Designing a minibinder against a DUF7660 domain

This site posed a problem of mixed chemistry. Its helices offered mostly valine, alanine and glycine, small nonpolar residues with no side-chain groups for hydrogen bonding. Among them and in the neighbouring loops lay glutamates, aromatic rings and the carboxyl terminus of the chain. A binder had to cover the nonpolar surface without stranding the polar groups away from water. The target was a DUF7660 domain-containing protein from Actinomycetes, and the starting binder was a helical miniprotein of 91 residues.

Target sequence: MAWETGRFADISVRTVEQVRSQGDLADVVRCMRADLQGSGQREWENATLDRFLDALAAVAEGRTEVGKPTWSTVAELLVAATGYE

Starting binder: MLRLFMRVARRLMRGRRRMKREMRRAVRRRDYDRAIRIVEDHLRELERIRRYVRRNMRSRRYREDLENGIAWLEIYANPHLGRIRLAKRAQ

In silico complex, binder last:
């Protein structure tokens, strides 16, 4: 349920944590696109391409975890960029 | 249970807005230690609310929705810490 927290409608953190492959990542991105076409226009802090890309750079820069990124790490950054500001 | 759900949801959103406002003010003043504390206090409040939801939200669906939302709020907040720490090192 999207109660205006800047998250994907119908995408849970568990779904992002379970991303293990390029196919899984593509599925997350497709869900993000569908969300933007719906309520995400209102709910994403960063609903334009320019703002989204700026936020994506910022969350990538702010990542503090040590070690190699995983497919799940990339999915998290992408979803974080919808609401980071 | 809807009333409780809405009360918690509104508390979460007010807390996020307050964290952003106060953190940005601290960063503008170059008070990076204060900015870090503000973000960390927000994360601790999210954990307190998560525990409250687990104890008090009897509806599984509302409880899971609130917990998922709290997890996203943590994900939106954490990059602030990394970026503030970079700014602190660069001064």
């Amino acid at each position: 349920m999207a109660w205006e927290t800047g998250r994907f409608a119908d995408i849970s953190v568990r779904t992002v944590e379970q991303v293990r492959s390029q196919g899984d990542l593509a599925d997350v991105v497709r869900c993000m696109r569908a969300d933007l076409q719906g309520s995400g226009q209102r709910e994403w802090e960063n609903a334009t391409l320019d703002r989204f890309l700026d936020a994506l750079a910022a969350v990538a820069e702010g990542r503090t975890e040590v070690g190699k990124p995983t497919w799940s790490t990339v999915a998290e950054l992408l979803v974080a960029a919808t609401g980071y500001e | 249970m809807l009333r409780l759900f809405m009360r918690v949801a509104r508390r979460l959103m007010r807390g996020r807005r307050r964290m952003k406002r106060e953190m940005r003010r601290a960063v503008r003043r170059r008070d990076y230690d204060r900015a870090i504390r503000i973000v960390e206090d927000h994360l601790r409040e999210l954990e307190r609310i998560r525990r409250y939801v687990r104890r008090n939200m009897r509806s599984r669906r509302y409880r899971e929705d609130l917990e998922n939302g709290i997890a996203w709020l943590e994900i939106y907040a954490n990059p602030h810490l990394g970026r503030i720490r970079l700014a602190k090192r660069a001064q």

All structures and changes in binding came from computer prediction, and none was measured at the bench.

The binder met the target with its first and third helices. On helix 1, Met13 lay against the target's Trp3, while Arg16, Lys20 and Arg24 formed salt bridges with the target's Glu45 or Glu85. Helix 3 ran across the nonpolar surface, from the target's Val13 to its Val59 and Tyr84. Each mutant was made from the best design so far, the incumbent, and compared with it.

Mutant 1. Changing Asn68 to Arg, on helix 3, gave a poorer predicted binder. The asparagine had rested against the target's Ser12 and hydrogen-bonded to the backbone of its Val13, whereas the arginine found no lasting partner. A short amide can meet a backbone at close range, and the long, flexible arginine probably could not reproduce that geometry. The starting design remained the incumbent.

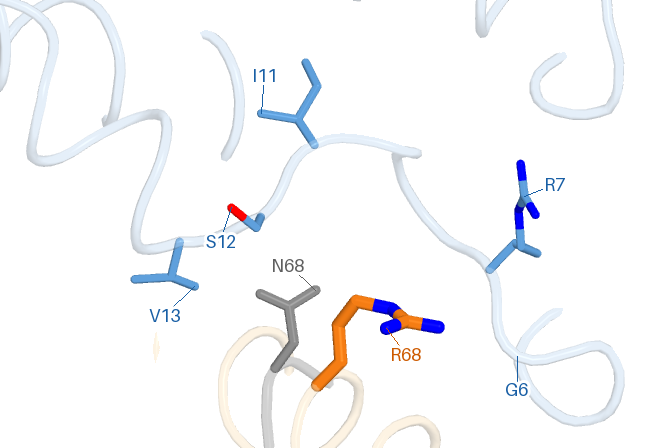
Binder Asn68 to Arg beside the target's Ile11, Ser12 and Val13, with the old side chain in gray, the new one in orange and target residues in blue. Dashes in these pictures mark polar contacts in a single prediction; only those that persist from model to model count as bonds in the text.

Mutant 2. Ala9 to Gly on helix 1, with Asp65 to Ser and Arg83 to Met on helix 3, came out behind in the prediction. Asp65 had hydrogen-bonded to the target's Trp3, which both Ser65 and Gly9 only grazed. Arg83 had formed a salt bridge with the target's Glu61 and a hydrogen bond with its Tyr84; methionine lay against Glu61 and Gly62 but supplied neither bond. The lost polar contacts were a plausible cause, though the blame could not be divided.

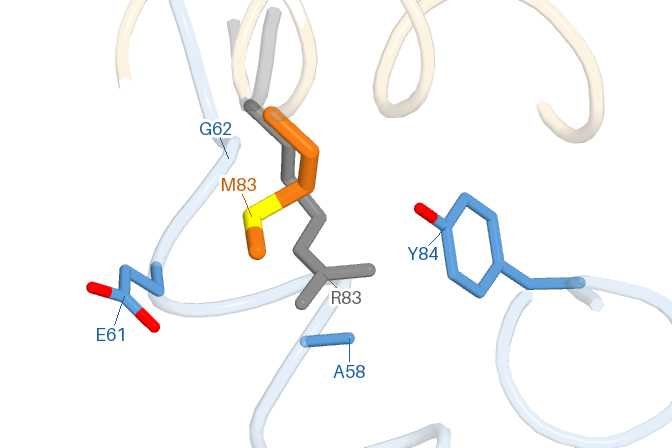
Binder Arg83 to Met, with the target's Ala58, Glu61, Gly62 and Tyr84.

Mutant 3. With Ile75 to Gln alone, the design was far less likely to bind, by the model. In the middle of helix 3, the isoleucine had fitted against the target's Val13, Glu76 and Ala80. With glutamine, the binder could not be placed reliably at all. The likely reason was that a polar amide gives up water on burial, and this largely nonpolar patch offered little in return.

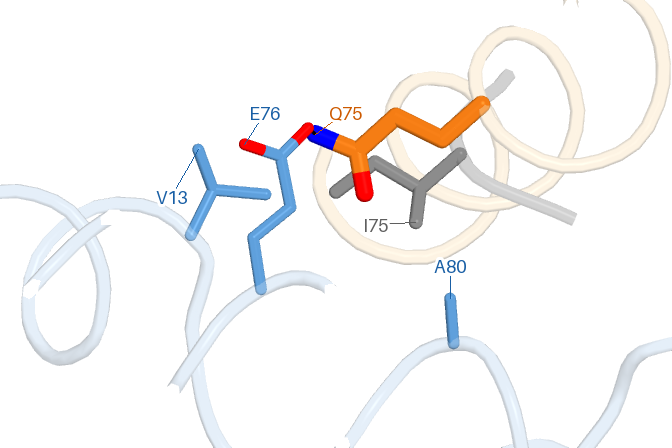
Binder Ile75 to Gln, with the target's Val13, Glu76 and Ala80.

Mutant 4. Phe5 to Arg and Ala9 to Tyr on helix 1, together with Asn68 to Leu on helix 3, scored far below the incumbent. Neither helix 1 position had held the target steadily before; now Tyr9 leaned on the target's Trp3 and Arg5 brushed its Met1. Leu68 touched the target's Val13 but could not hydrogen-bond to its backbone. The added nonpolar contact did not suffice, and losing the amide may have contributed.

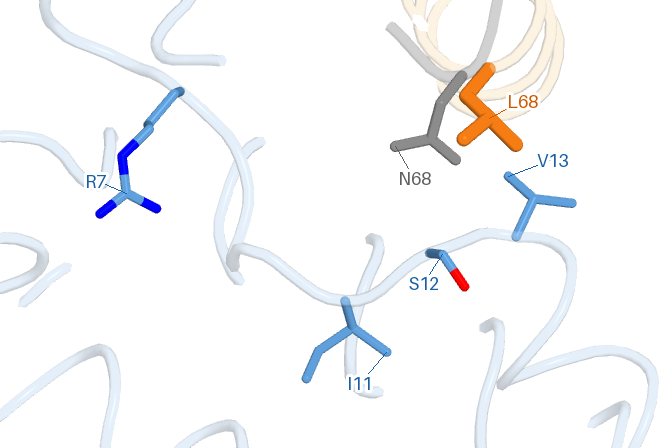
Binder Asn68 to Leu, with the target's Ile11, Ser12 and Val13.

Mutant 5. Tyr76 to Thr, on helix 3, came out ahead in the prediction. The threonine kept the tyrosine's contacts with the target's Ala80 and Gly83 but gave up its hydrogen bond to Thr82. The binder shifted, and its Trp72 took over that bond and reached the target's Ala9 and Gly83. In exchange, Trp72 let go of the target's Ile11 and Val13, and the binder's Asn68 lost its backbone bond. Removing a bulky ring perhaps let the helix settle better over these small residues. This mutant became the incumbent, and Thr76 was carried forward.

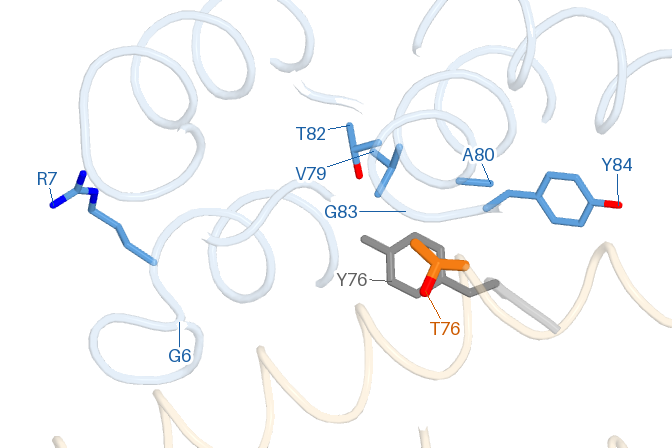
Binder Tyr76 to Thr, with the target's Ala80, Thr82, Gly83 and Tyr84.

Mutant 6. Leu66 to Phe, Pro79 to Ala and Gly82 to Pro, all on helix 3, scored level with the incumbent. Position 66 had no steady contact either way. Ala79 covered the target's Val59 and Tyr84 as proline had, and Pro82 settled on its Gly62 and Thr64, which glycine had only skimmed. As the binder moved, its Asn68 regained the backbone bond, but its Arg16 and Lys20 lost salt bridges to the target's Glu45. Gains and losses may have cancelled, and nothing was kept.

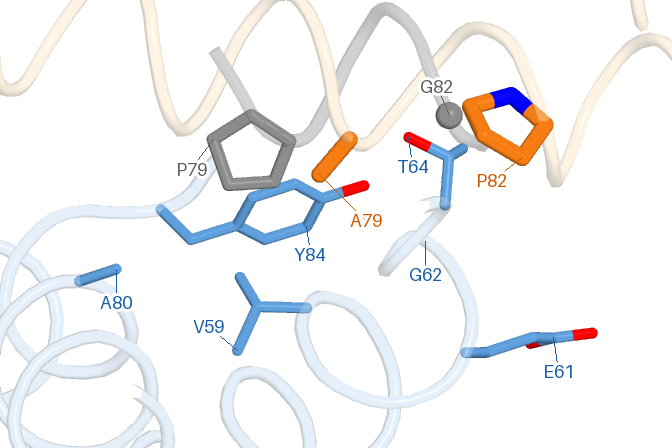
Binder Pro79 to Ala and Gly82 to Pro, with the target's Val59, Gly62, Thr64 and Tyr84.

Mutant 7. Leu66 to Asp, Gly82 to Thr and Arg83 to Asn, again on helix 3, left predicted binding about where it was. Asp66 made no steady contact. Asn83 lost the salt bridge with the target's Glu61 and most of the arginine's packing, while Thr82 lay against the target's Gly62 and Thr64 and hydrogen-bonded to the Gly62 backbone. The binder shifted, with the same trade-offs as in mutant 6. Arg83 was thus dispensable in this combination, possibly because its neighbour compensated. The incumbent stayed.

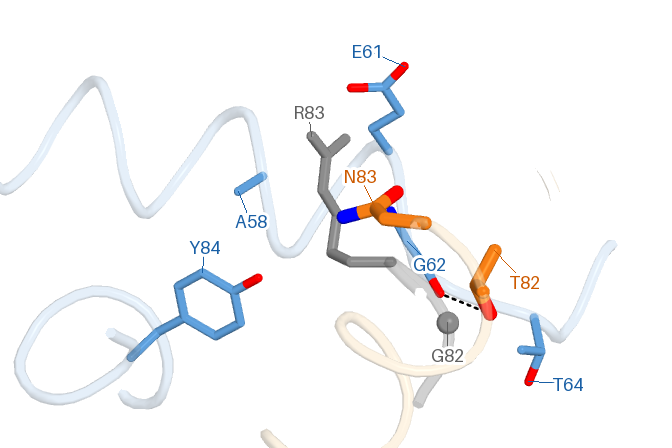
Binder Arg83 to Asn and Gly82 to Thr, with the target's Glu61, Gly62, Thr64 and Tyr84.

Mutant 8. Asn68 to Gly, Gly69 to Leu and Arg83 to Pro, all on helix 3, made a poorer predicted binder. Positions 68 and 69 had little contact with the target before or after. Pro83 retained only the target's Gly62, losing Ala58, Tyr84 and the Glu61 salt bridge, and in the shifted complex the binder's Leu86 also left Glu61. Glycine loosens a helix and proline lacks the backbone hydrogen a helix uses, so the binder's own structure may have suffered too.

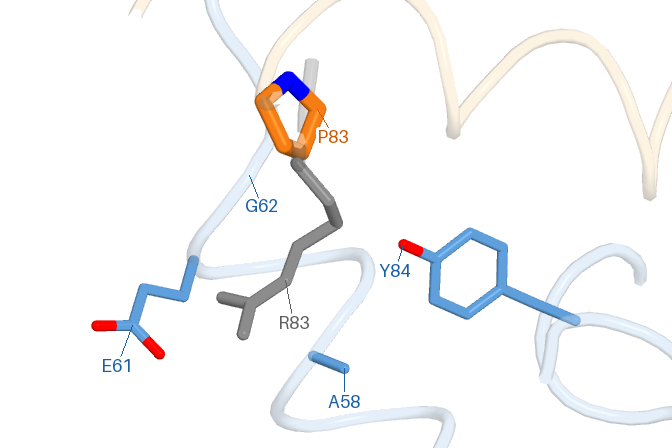
Binder Arg83 to Pro, with the target's Ala58, Glu61, Gly62 and Tyr84.

Mutant 9. Gly69 to Leu by itself came out about even in the prediction. The glycine had only grazed the target's Trp3, and the leucine made no steady contact; the binder's Ala9 also slipped off Trp3. This pointed to the substitutions at 68 and 83 as the likelier trouble in mutant 8. Gly69 was retained.

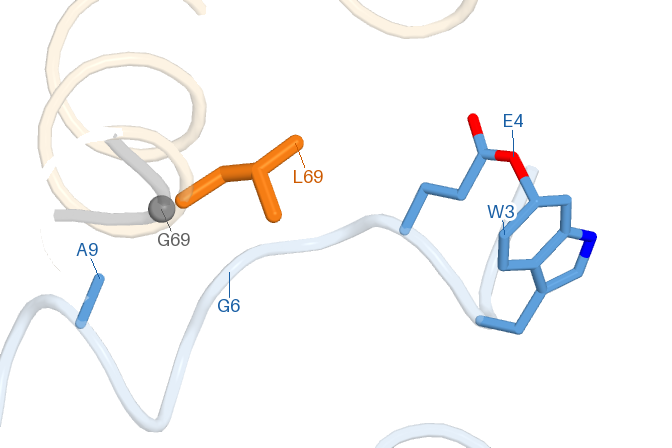
Binder Gly69 to Leu, with the target's Trp3, Glu4, Gly6 and Ala9.

Mutant 10. Lys20 to His and Arg24 to Asn on helix 1, with Thr76 to Val on helix 3, scored below the incumbent. Lys20 had formed salt bridges with the target's Glu45 and Glu85, whereas the mostly neutral histidine met Glu85 through a hydrogen bond and packing. Asn24 lost the arginine's bond to the Glu85 backbone. Valine, shaped much like threonine, kept the contacts with the target's Ala80 and Gly83. Losing long, positive side chains beside an acidic chain end seemed the likelier cost, although it was not isolated.

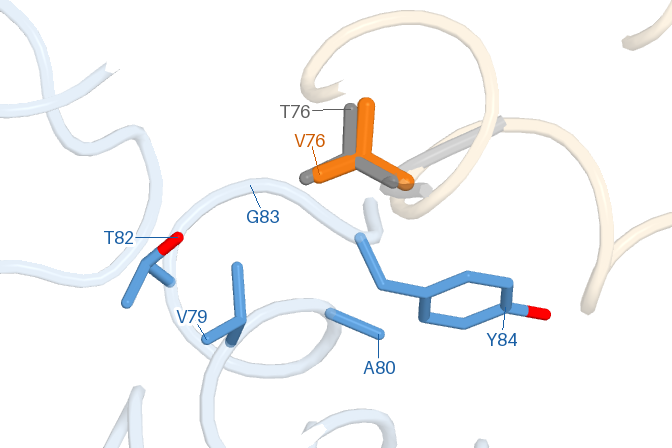
Binder Thr76 to Val, with the target's Val79, Ala80, Gly83 and Tyr84.

Mutant 11. Asn68 to Arg, Pro79 to Lys and Gly82 to Arg, all on helix 3, left the design far less likely to bind, by the model. No trustworthy complex emerged, so the new contacts were unknown. Pro79 had sat against the target's Val59 and Tyr84, a snug, nonpolar spot that would be expected to resist a long, charged lysine. Arg68 had already fared poorly alone, however, and either arginine might have shared the responsibility.

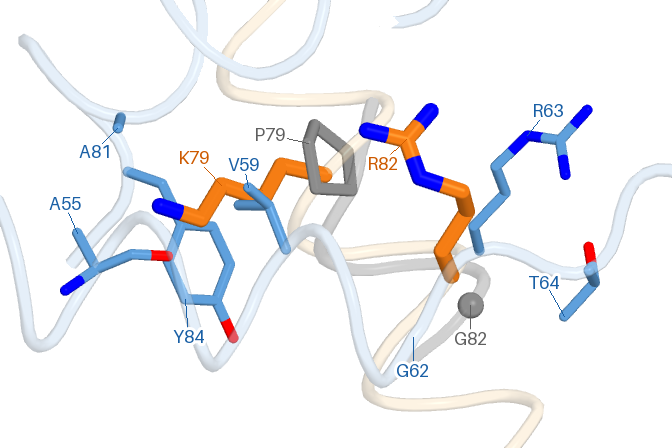
Binder Pro79 to Lys and Gly82 to Arg, laid onto the earlier design's pose, with the target's Val59, Gly62, Thr64 and Tyr84.

Mutant 12. Ala9 to Glu and Met23 to Ser on helix 1, with Pro79 to Ala on helix 3, scored far above the incumbent. Glu9 lay on the target's Trp3 as alanine had, and position 23 stayed out of contact. Ala79 kept the target's Val59 and exchanged Tyr84 for Gly62. The binder shifted: its Arg16 and Lys20 hydrogen-bonded to the backbone of the target's Gly6 and Glu85 respectively, although Lys20 lost its salt bridges. Removing proline may have relaxed helix 3, but Ala79 had brought no net gain in mutant 6, and the contacts did not explain so large an advance. All three substitutions were carried into the new incumbent.

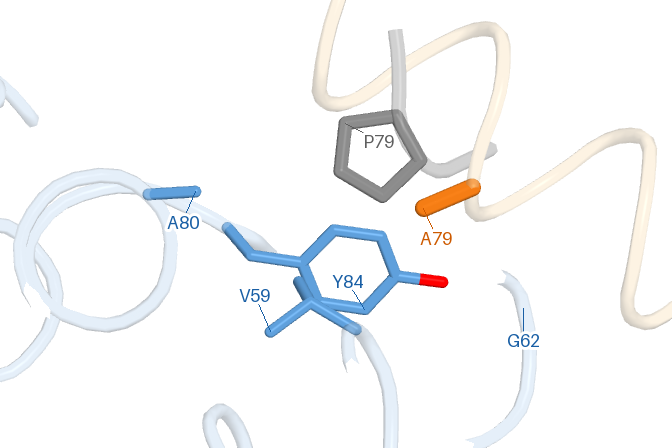
Binder Pro79 to Ala, with the target's Val59, Gly62, Ala80 and Tyr84.

Mutant 13. Ala79 to Gly, on helix 3, came out behind in the prediction. Without its methyl group, the residue lost the target's Val59 and scarcely reached its Gly62. That methyl probably filled a small nonpolar space, and glycine's flexibility may also have weakened the helix.

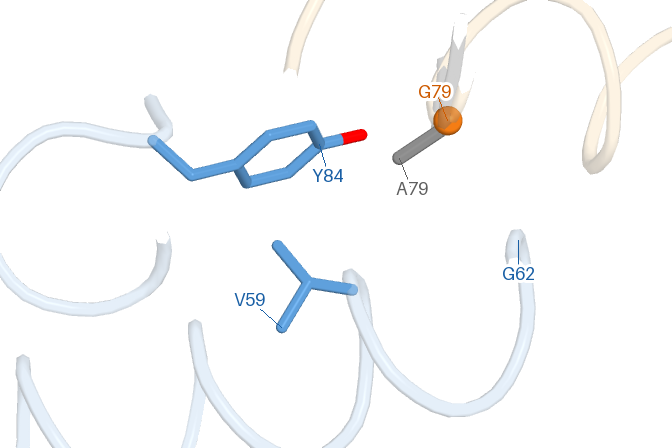
Binder Ala79 to Gly, with the target's Val59, Gly62 and Tyr84.

Mutant 14. Leu12 to Met on helix 1, with Ala79 to Ile and Arg83 to Tyr on helix 3, was a poorer predicted binder. Met12 lost the leucine's contact with the target's Trp3. Ile79 added the target's Tyr84 to the alanine's contacts. Tyr83 hydrogen-bonded to the backbone of the target's Ala58 but gave up the Glu61 salt bridge and the bond to Tyr84. The binder's Asp65 also came near the target's Asp10, a like charge. Any of these changes could have mattered.

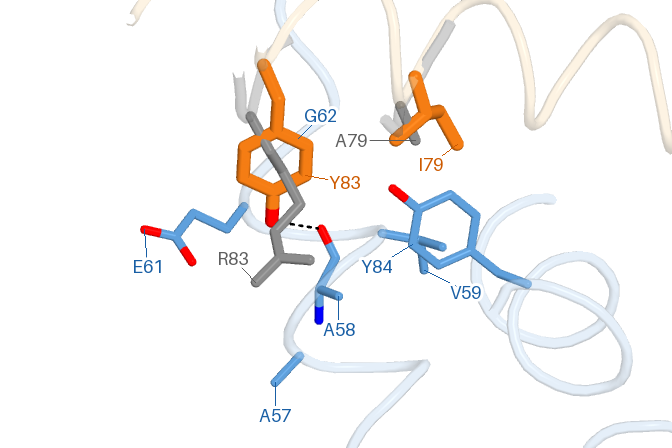
Binder Arg83 to Tyr and Ala79 to Ile, with the target's Ala58, Val59, Glu61 and Tyr84.

Mutant 15. Glu9 to Val and Leu12 to Lys on helix 1, with Arg83 to Phe on helix 3, was less likely to bind, by the model. Both helix 1 residues turned from the target's Trp3 to its Glu4, where Lys12 formed a salt bridge. The binder's Met13 left Trp3 too, though its Met6 moved in. Phe83 only brushed the target's Glu61 and Gly62. The new charge pair apparently did not repay the disturbed packing and the lost arginine bonds.

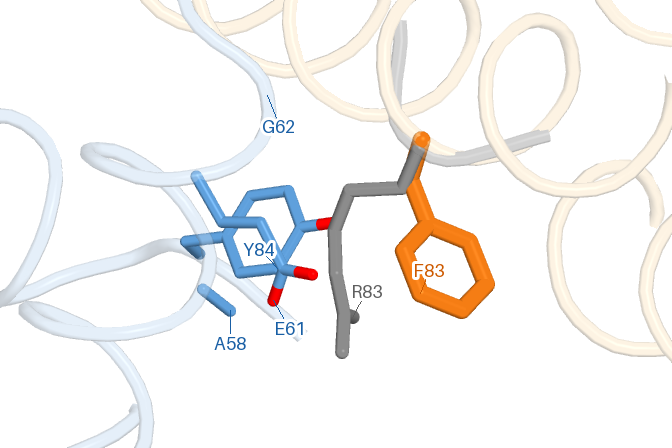
Binder Arg83 to Phe, with the target's Ala58, Glu61, Gly62 and Tyr84.

Mutant 16. Gly69 to His, on helix 3, scored about the same as the incumbent. Where glycine had skimmed the target's Trp3, the histidine ring lay against its Phe8. The binder's Arg17 gained a salt bridge with the target's Glu4, while its Arg16 lost the bond to Gly6. As with leucine, position 69 seemed to tolerate a larger side chain without profiting from it, and glycine stayed.

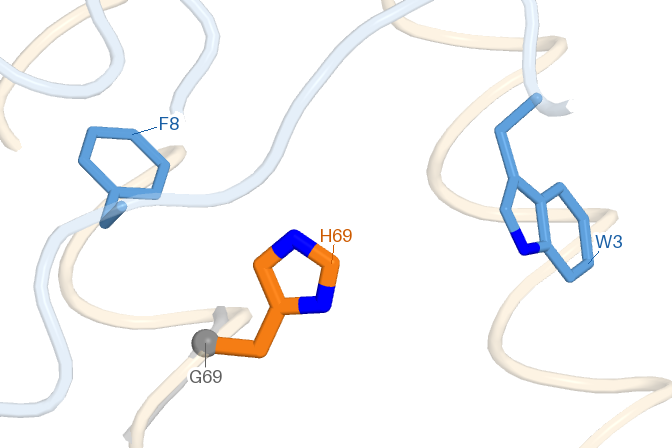
Binder Gly69 to His, with the target's Trp3 and Phe8.

Mutant 17. Leu12 to Asn on helix 1, with Ala71 to Asn and Ile75 to Thr on helix 3, came out far behind in the prediction. Asn12 lost the target's Trp3. Ala71 and Ile75 had both covered the target's Val13; in the shifted complex Asn71 only grazed its Ser12 and Thr15, and Thr75 moved to its Val79 and Ala80. Each substitution made a nonpolar contact residue more polar. The result agreed with mutant 3, though position 75 could not be singled out here.

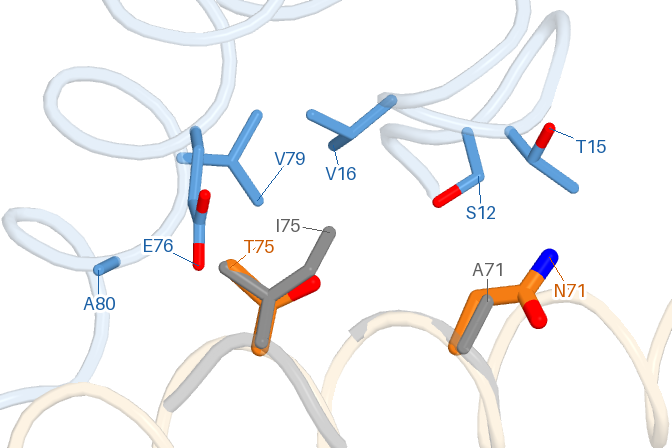
Binder Ile75 to Thr and Ala71 to Asn, the old binder laid onto the new pose, with the target's Ser12, Thr15, Val79 and Ala80.

Mutant 18. Leu12 to Ile on helix 1, with Asp65 to Val and Trp72 to Tyr on helix 3, was a far poorer predicted binder. Ile12 kept the contact with the target's Trp3, and Val65 made a firmer one than aspartate had. Trp72 had nestled among the target's Phe8, Val13, Val16, Glu76, Val79 and Ala80, hydrogen-bonding to the Ile11 backbone. Tyrosine lost Val16, Glu76, Ala80 and that bond, and bonded instead to the target's Thr82 and Gly83. The binder shifted, and its Arg16 lost its backbone bonds. The smaller ring was the leading suspect, though it was never tested alone.

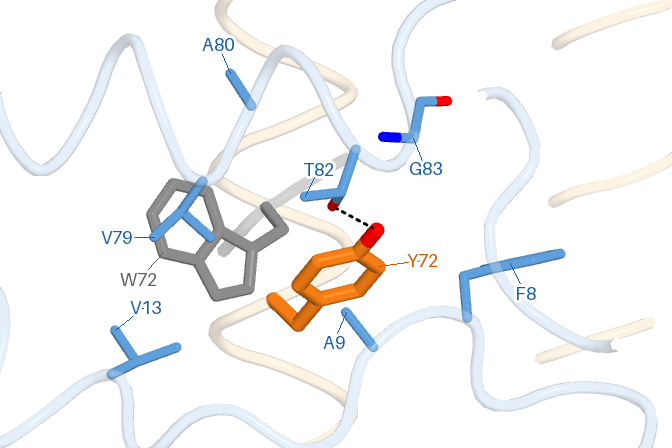
Binder Trp72 to Tyr, with the target's Phe8, Val13, Val79, Thr82 and Gly83.

The best design overall was mutant 12, which differed from the start by Ala9 to Glu, Met23 to Ser, Tyr76 to Thr and Pro79 to Ala. It was a far better predicted binder than the starting design, and its interface was modelled with confidence.

Final binder: MLRLFMRVERRLMRGRRRMKRESRRAVRRRDYDRAIRIVEDHLRELERIRRYVRRNMRSRRYREDLENGIAWLEITANAHLGRIRLAKRAQ

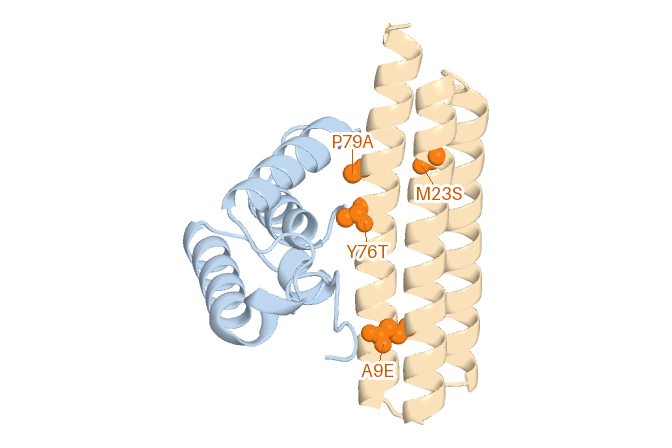
The whole final complex, with the target in pale blue, the binder in pale orange and the side chains that differ from the start as orange spheres.

The predictions favored a nonpolar centre on binder helix 3: tryptophan at 72, with alanine at 71 and isoleucine at 75 over the target's Val13. Further along, they favored compact side chains against the target's small residues, with threonine rather than tyrosine at 76 and alanine rather than glycine at 79. Single substitutions supported the choices at 75, 76 and 79, while those at 71 and 72 rested on combined mutants.

Around that centre, the model preferred polar groups with partners in reach. Asn68 met the backbone of the target's Val13, and Arg83 paired with its Glu61, although one combination did without the arginine. On helix 1, Leu12 and Met13 covered the target's Trp3, and the long, basic residues at 16, 20 and 24 reached the target's backbone. Positions 66 and 69 appeared tolerant. The predictions argued against polar residues at 75, arginine at 68 and glycine at 79 and, less directly, against a smaller ring at 72, a long charged side chain at 79, or stripping positive charge from beside the target's Glu85.